# A nanobody against S-adenosylmethionine decarboxylase

The surface covered by this nanobody is formed mainly by two helical stretches of S-adenosylmethionine decarboxylase from Bacteroidota. Leucines, alanines and a tyrosine give it a nonpolar character, interspersed with polar and acidic side chains.

Target sequence: MSNIYKEGLHILATLKEVAMDKLSTYESFALLIQALITAHDLKDLGSVFHNFEGGGFTAVVCLSESHISIHTWPEYALLNMDIYLSNFSRVNDAVVEQLFAALQDYFGGVVHDLVKVKR

Starting nanobody: EVQLVESGGGLVQAGGFLRLSCELRGSTFDKFATAWFRQAPGKEREFVAGMGSEADYAEFVKGRFTISRDNAKSTVYLQMSSLKPEDTAIYFCARGVTPTVSVREEVYYYWGRGTQVTVSS

The two are predicted to dock like this:
């Protein structure tokens, strides 16, 4: 095992012009997350999903290798997301990119304020 | 909205051939694996073939079925030859959440309605 910290990839993004039905409730998103966790052999340590009264949801997926978070804003037809996986036990940069691609594909819309950092 | 539209099913004599098509609508076609599953009456749904970065096949169809992709048409094809009565099933197109083909149906979030293939003896 290396004792040198290896920076992970952190993607932050806003998706705009997203359809209302994708932003309103978390249940379909949660199923997508389950498929992604299975496909990438990730380990869910606990997740919180919450539907707001009047529409919109927030979610945090706690993974052994870091996290996925999302917060939707139906009133602005947008969402903010971030995806961060560590590179401690394996290299996950490609997984982060694939998670982003799958979420972008699920939500649709236009990518805005995309930031990719190593940390 | 991601949609998968299967076509090309039908009735065929044993030893015949069919080509199934799966058109993907509303999504980025080339970033995710597409697979065919089938379900015969009273049986569990089973993996047939998939196309991701590489093609993959269930053992029971190797040498008889060929999967291919046309990116310009966002369509995956399953060319079926040497068909047998036991190939009779509803064939489902499914699209995964990664570029990797898997035999595990739980990693396919998006599914078509299916197309019937009937092989008579």
């Amino acid at each position: 095992m290396s004792n040198i910290y290896k920076e992970g990839l952190h993607i932050l993004a806003t998706l705009k012009e997203v359809a209302m039905d994708k932003l309103s409730t978390y249940e379909s998103f949660a199923l997508l997350i389950q498929a992604l966790i299975t496909a990438h052999d990730l380990k869910d340590l606990g997740s919180v999903f919450h539907n707001f009264e009047g529409g919109g949801f927030t979610a945090v997926v706690c993974l052994s290798e870091s996290h996925i978070s999302i917060h939707t804003w139906p009133e602005y037809a947008l969402l903010n997301m971030d995806i961060y996986l560590s590179n401690f036990s394996r290299v996950n940069d490609a997984v982060v990119e694939q998670l982003f691609a799958a979420l972008q594909d699920y939500f649709g819309g236009v990518v805005h304020d995309l930031v990719k950092v190593k940390r | 909205e991601v949609q998968l539209v299967e076509s090309g099913g039908g009735l065929v004599q044993a030893g015949g051939f069919l080509r199934l098509s799966c058109e993907l609508r509303g999504s980025t076609f080339d970033k995710f694996a597409t697979a065919w599953f089938r379900q015969a009456p009273g049986k569990e749904r089973e993996f047939v073939a998939g196309m991701g970065s590489e093609a993959d096949y269930a053992e029971f169809v190797k040498g008889r079925f060929t999967i291919s992709r046309d990116n310009a048409k966002s369509t995956v094809y399953l060319q079926m030859s040497s068909l047998k009565p036991e190939d009779t099933a509803i064939y489902f197109c499914a699209r995964g959440v990664t570029p990797t083909v898997s035999v595990r149906e739980e990693v396919y979030y998006y599914w078509g309605r299916g197309t019937q293939v009937t092989v008579s003896s």

Residues are numbered sequentially along each chain, without an antibody numbering scheme. All structures and outcomes here came from prediction rather than measurement, and real binding may differ.

At the start, the binder's CDR3 lay along the target's stretch from S28 to H40, while its CDR1 faced the stretch from Q98 to Y106. Each step introduced one or more mutations into the parent, the best design up to that point, and was judged against it.

## Step 1: F32H

F32H, in CDR1, was predicted to be very harmful. The phenylalanine had rested against the target's A101, A102 and D105, and with histidine the binder could no longer be placed reliably. A smaller, more polar ring is probably a poor cover for two alanine methyl groups.

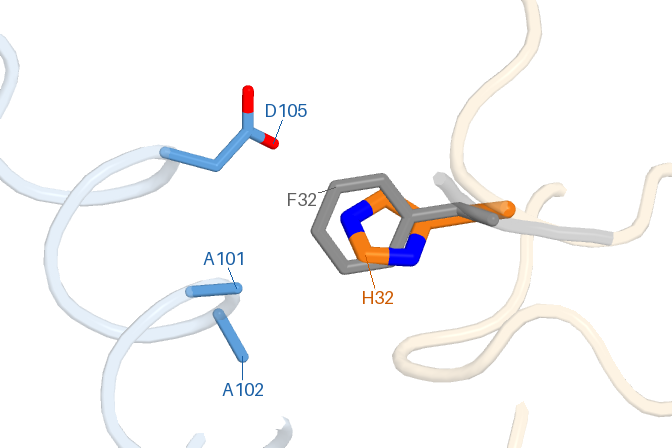
F32H beside the target's A101, A102 and D105, with the old side chain gray, the new one orange and target residues blue. In every panel, a dashed line is a polar contact in that particular model; the description keeps to bonds found in a majority of the models.

## Step 2: R95Y/P99V/R104H/Y110L

The calculation strongly disfavored R95Y/P99V/R104H/Y110L, all in CDR3. In the parent, R95 formed a salt bridge with the target's D105 and P99 leaned on its Q98, while R104 and Y110 only grazed the surface. The variant had no dependable binding mode. Tyrosine cannot replace arginine's charge, a plausible cause, although any of the four mutations could have contributed.

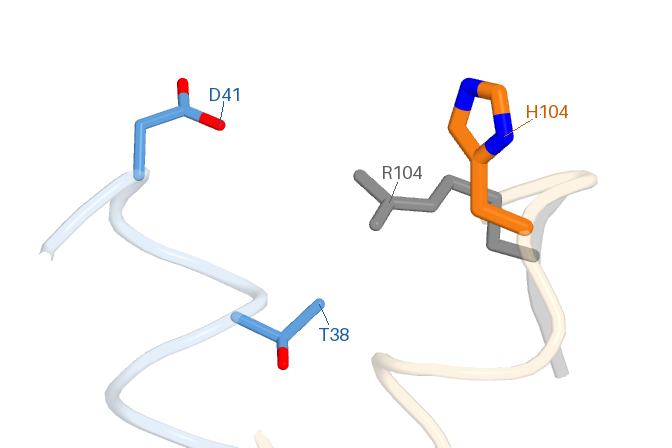
R104H with the target's T38 and D41.

## Step 3: S27T/R104S/V107M/Y110K

Predicted affinity was much lower with S27T/R104S/V107M/Y110K. The binder's S27 had hydrogen-bonded to the target's D105, and its V107 had sat against the target's T38 and A39. The mutations added bulk at both positions and replaced two peripheral residues. No trustworthy complex emerged to show which mattered.

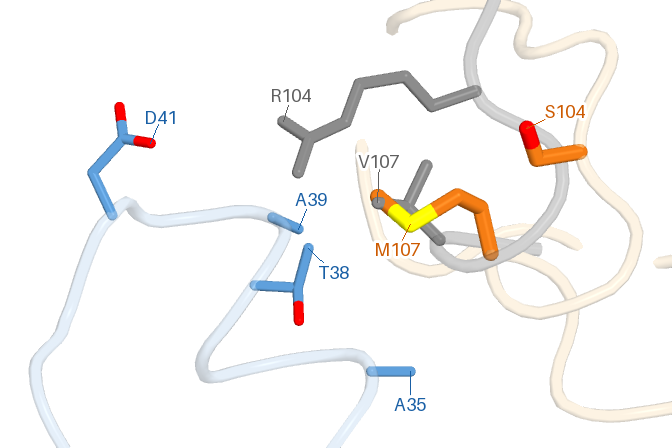
V107M and R104S near the target's A35, T38, A39 and D41.

## Step 4: T28S/T98S/R104F/Y110S

T28S/T98S/R104F/Y110S was predicted to destabilize the complex considerably. The binder's new S28 made a backbone hydrogen bond to the target's D105, but its residue 98 lost contact with the target's H40, and positions 104 and 110 gave up their light contacts. One new bond apparently did not offset these losses along CDR3.

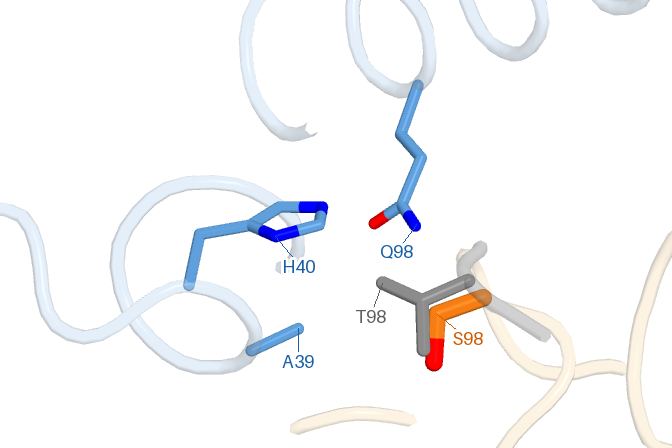
T98S with the target's A39, H40 and Q98.

## Step 5: V107I/Y109T/Y110F

The calculation came out heavily against V107I/Y109T/Y110F. Isoleucine kept the valine's contacts with the target's T38 and A39, so the clearest change was at binder position 109. The tyrosine there had covered the target's L31, L32 and Y106 and hydrogen-bonded to the backbone of its S28, whereas threonine merely brushed its A35. Uncovering that hydrophobic patch was probably costly, though the binder's F110 also lost touch with the target, and its F32 with A101.

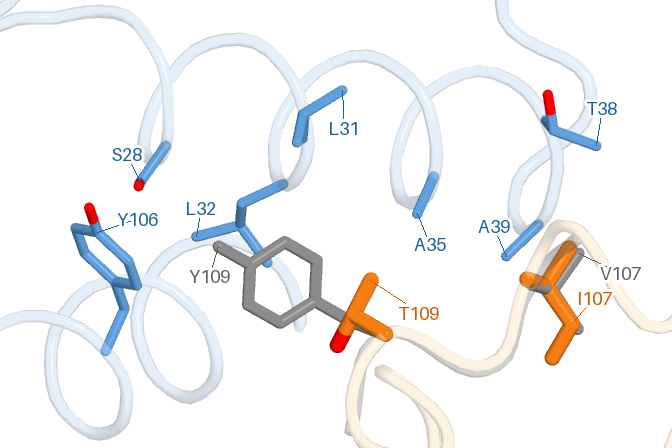
V107I and Y109T with the target's S28, L31, L32, A35, T38, A39 and Y106.

## Step 6: Y109L

Y109L was predicted to be harmless, with no real gain either, so the parent kept its tyrosine. Leucine still covered the target's L31 and L32 but lost Y106 and the hydrogen bond to S28. Elsewhere, the binder's V97 reached the target's L32, and its F32 slipped off A101. This suggests that nonpolar contact with the two leucines mattered more than the tyrosine's hydroxyl or aromatic ring.

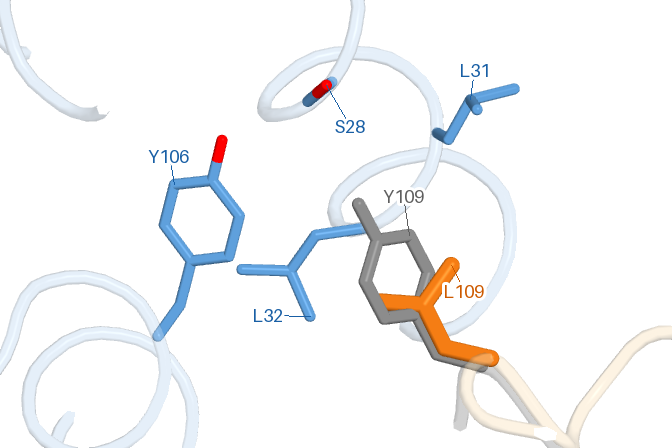
Y109L facing the target's S28, L31, L32 and Y106.

## Step 7: E106T

With E106T, predicted affinity fell sharply. The binder's glutamate had only skimmed the target's A35 and T38, yet the variant could not be positioned with any certainty. The contacts do not explain this; a β-branched residue may have altered the shape of CDR3.

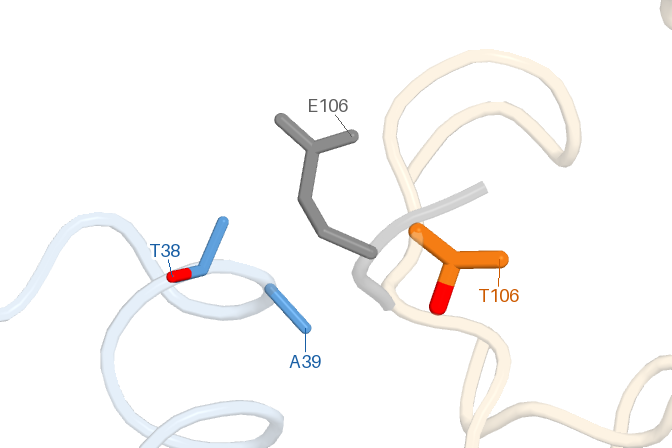
E106T, with the variant laid onto the parent's pose, near the target's T38 and A39.

## Step 8: F32S/E106P/V107P

F32S/E106P/V107P was strongly disfavored by the calculation. Serine removed the ring that had covered the target's A101 and A102, and two consecutive prolines restricted the CDR3 backbone where it passed the target's T38 and A39. Either change could account for the lack of a well-defined complex.

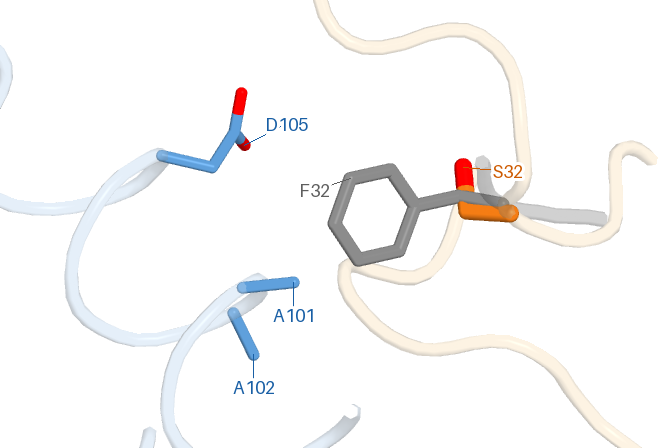
F32S, superposed on the parent's pose, beside the target's A101, A102 and D105.

## Step 9: F32A/V97L/T98W/Y110R

A large destabilization of the complex was predicted for F32A/V97L/T98W/Y110R. The binder's V97 had fitted against the target's A35 and L36, and its T98 against H40. Enlarging both may have crowded that helix, while alanine at binder position 32 withdrew bulk from the other one. The binding mode was too uncertain to separate these effects.

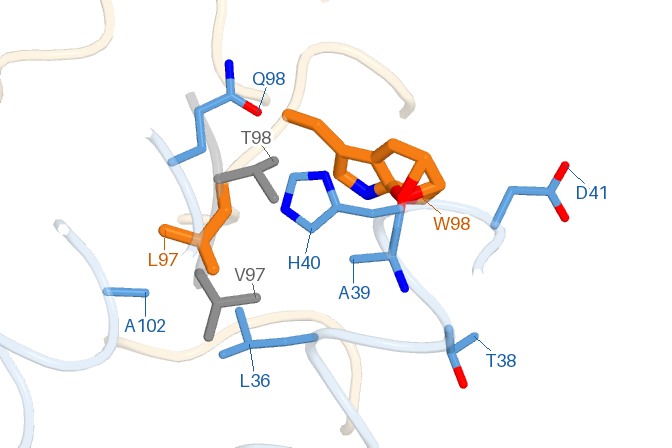
V97L and T98W among the target's L36, T38, A39, H40, D41, Q98 and A102.

## Step 10: V107A

V107A was predicted to be helpful, and the variant became the parent. Alanine retained the contacts with the target's T38 and A39, and the binder's R104 and E106, previously marginal, now both settled against T38. The binder's F32 lost its contact with the target's A101. Removing two methyl groups probably let this part of CDR3 approach the helix more closely.

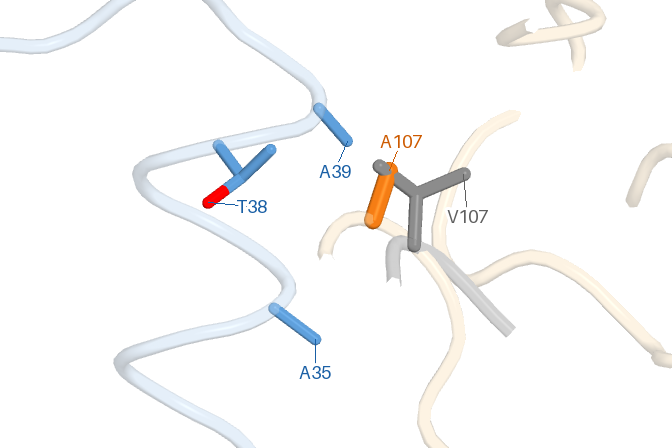
V107A against the target's A35, T38 and A39.

## Step 11: D30G/T98V/E106A/A107I

Predicted affinity dropped steeply with D30G/T98V/E106A/A107I. The binder shifted on the target: I107 left T38 and A39 and only grazed L31 and A35, while V98 left H40 for a faint contact with A39. Binder positions 30 and 106 made no lasting contact.

The binder's Y109 and Y110 gained hydrogen bonds to the target's D105, but its V97, P99 and R104 came away from the target's A35, Q98 and T38, respectively. Isoleucine alone may not explain the shift, since it had stayed in place in step 5.

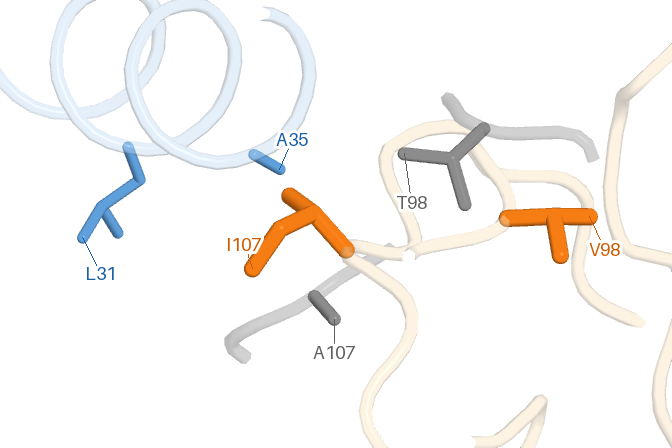
A107I and T98V with the target's L31 and A35, the old binder laid onto the new pose.

## Step 12: S27L/T28Y/A107Y/Y109W

S27L/T28Y/A107Y/Y109W was predicted to do considerable harm. All four side chains grew. Leucine could not supply the hydroxyl with which the binder's S27 had bonded to the target's D105, and tyrosine put a large ring where alanine had fitted against the target's T38 and A39. Crowding is a reasonable guess, but no credible arrangement was found.

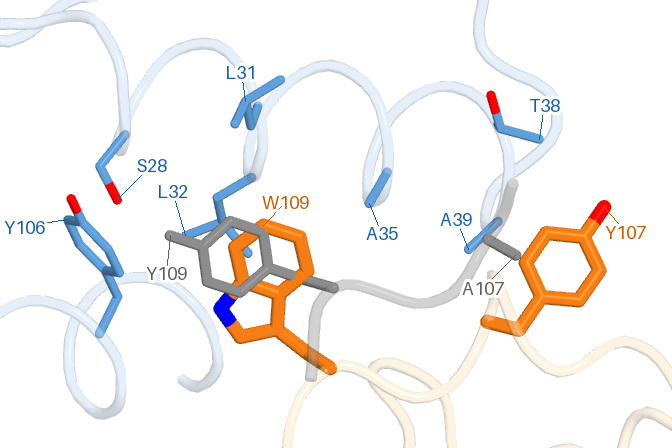
Y109W and A107Y with the target's S28, L31, L32, A35, T38, A39 and Y106.

## Step 13: F32L/P99W/Y109T

The calculation disfavored F32L/P99W/Y109T by a wide margin. Three contacts were altered together: the binder's F32 with the target's A102 and D105, its P99 with Q98, and its Y109 with L31, L32 and Y106. The variant's placement was unreliable. Threonine had already failed to cover the target's leucines in step 5, so it may have contributed here.

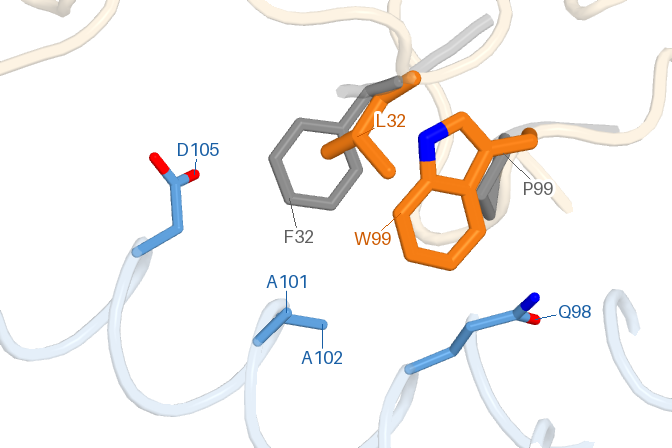
P99W and F32L, overlaid on the parent's pose, near the target's Q98, A101, A102 and D105.

## Step 14: F29R/T98S/P99E/E106A

F29R/T98S/P99E/E106A was predicted to stabilize the complex, and all four mutations were carried forward. The binder's R29 reached the target's A101, where phenylalanine had made no lasting contact. Its S98 touched both A39 and H40, and its E99 kept the contact with the target's Q98 while adding a backbone hydrogen bond to it. Replacing proline frees a backbone NH, which may explain that bond. The binder's A106 touched the target only lightly.

Nearby, the binder's F32 traded the target's D105 for Q98 and A101, and framework residue V2 met D105. In this new parent, R104 also formed a salt bridge with the target's D41 and a hydrogen bond to the T38 backbone. No single mutation can take the credit, and T98S and E106A had each appeared in disfavored combinations, so context evidently mattered.

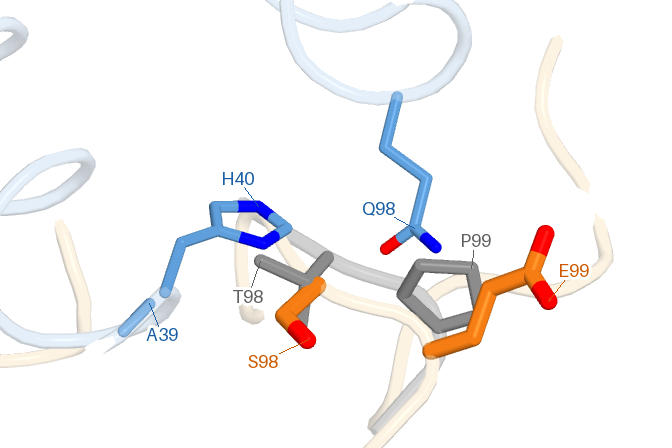
T98S and P99E with the target's A39, H40 and Q98.

## Step 15: T28Q/S98K/Y109F/Y110R

For T28Q/S98K/Y109F/Y110R, predicted affinity was far lower. A long, charged lysine replaced the small serine beside the target's A39 and H40, and phenylalanine removed the hydroxyl of the binder's Y109, which in this parent hydrogen-bonded to the target's S28. Since leucine had been tolerated at 109 earlier, the lysine is the likelier suspect of the two. The complex was poorly defined, however, and the peripheral mutations cannot be excluded.

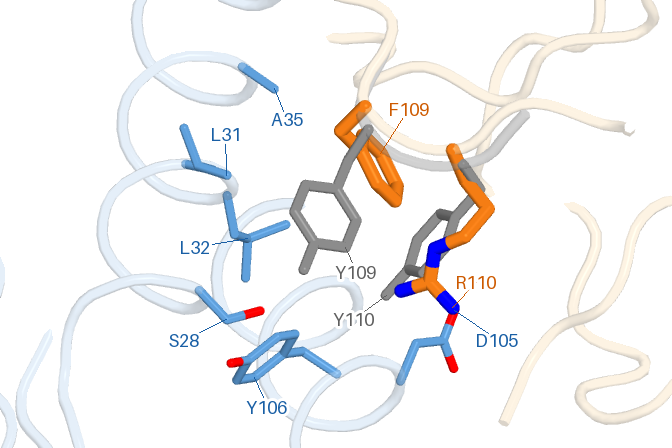
Y109F and Y110R, laid onto the parent's pose, with the target's S28, L31, L32, A35, D105 and Y106.

## Step 16: R29K/F32H/R104Q/Y110F

R29K/F32H/R104Q/Y110F was predicted to be severely destabilizing. Glutamine could not preserve the salt bridge between the binder's R104 and the target's D41, and histidine again replaced the phenylalanine covering the target's A101 and A102. No convincing binding mode remained. F32H alone had been strongly disfavored in step 1, so this says little about the other three mutations.

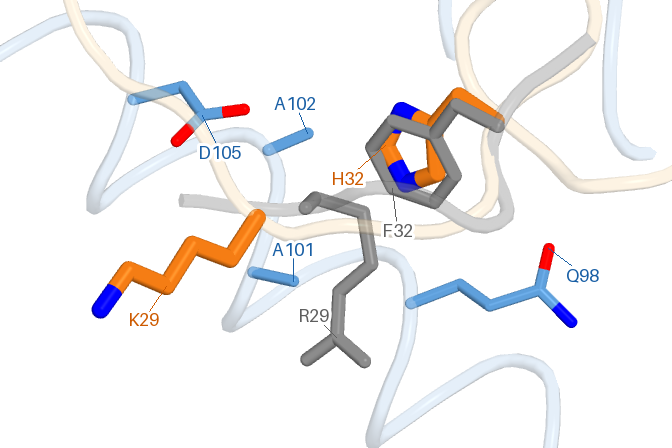
F32H and R29K, superposed on the parent's pose, near the target's Q98, A101, A102 and D105.

## Step 17: S98T/R104P/Y109H

The calculation weighed heavily against S98T/R104P/Y109H. Proline removed the arginine that had engaged the target's T38 and D41, histidine offered a more polar ring to the target's L31, L32 and Y106, and threonine restored a methyl group beside its H40. The binder found no reliable position, possibly because both a charge pair and hydrophobic cover were compromised.

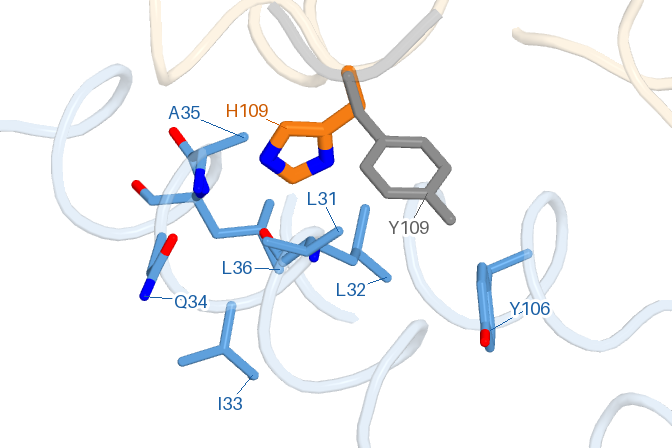
Y109H, overlaid on the parent's pose, with the target's L31 to L36 and Y106.

## Step 18: D30T/T34M/V101P

Predicted affinity was higher with D30T/T34M/V101P, and these mutations were kept. None of the three positions made persistent contact with the target, before or after. Instead, the binder's R29 gained a salt bridge with the target's D105, a hydrogen bond to the A101 backbone and contact with Q104, while its Y109 lost the hydrogen bond to the target's S28.

The effect therefore seems indirect. Removing the neighboring negative charge may have freed R29, or methionine and proline may have steadied their loops, but these possibilities were not separated.

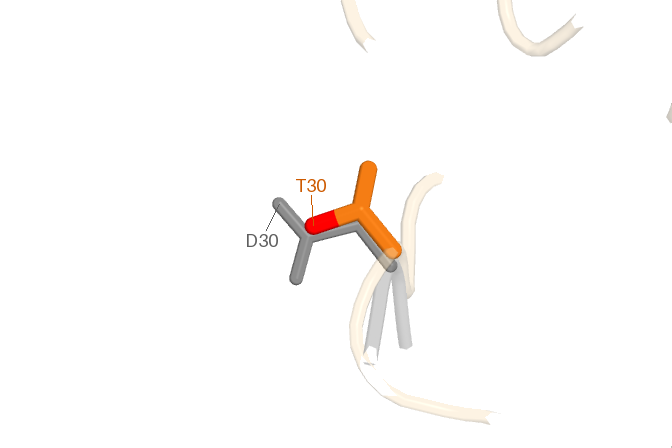
D30T, with no target residue close enough to be drawn.

## The final design

The design from step 18 was the best overall, carrying F29R/D30T/T34M/T98S/P99E/V101P/E106A/V107A. The calculation favored it strongly over the starting nanobody, and its interface was predicted with confidence.

Final nanobody: EVQLVESGGGLVQAGGFLRLSCELRGSTRTKFAMAWFRQAPGKEREFVAGMGSEADYAEFVKGRFTISRDNAKSTVYLQMSSLKPEDTAIYFCARGVSETPSVREAAYYYWGRGTQVTVSS

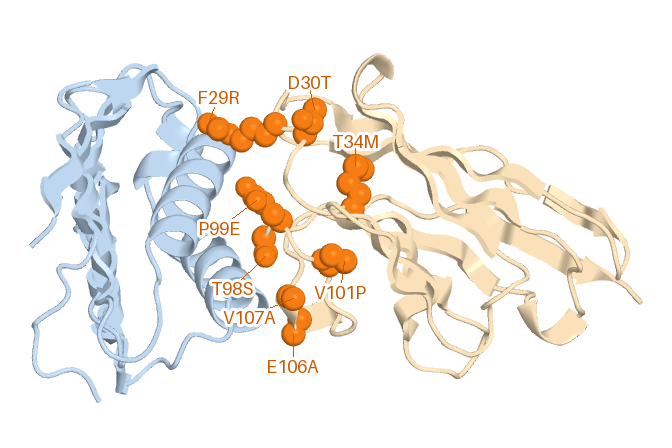
The final complex, with the target pale blue, the binder pale orange and the side chains that differ from the start as orange spheres.

## What this target wants from a binder

The predictions favor nonpolar cover for the two helices. The binder's F32 lay over the target's Q98, A101 and A102, and its V97 spanned A35, L36 and A102. Binder position 109 appears to need a hydrophobe large enough to cover the target's L31 and L32, with tyrosine and leucine serving about equally. Against the target's T38, A39 and H40, small residues were favored: alanine at binder position 107, shown by a single mutation, and serine at 98, supported only in combination.

The favored design also met the target's acidic residues with positive charge. The binder's R29 and R95 paired with D105, assisted by a hydrogen bond from S27, and its R104 paired with D41. Backbone hydrogen bonds from the binder's V97 and E99 to the target's H40 and Q98 further tied down CDR3.

On their own, histidine at binder position 32 and threonine at 106 were strongly disfavored. With less certainty, because the mutations came in groups, the predictions also argue against bulk at binder positions 97, 98 and 107, small or polar replacements at 109, and loss of the salt-bridging arginines.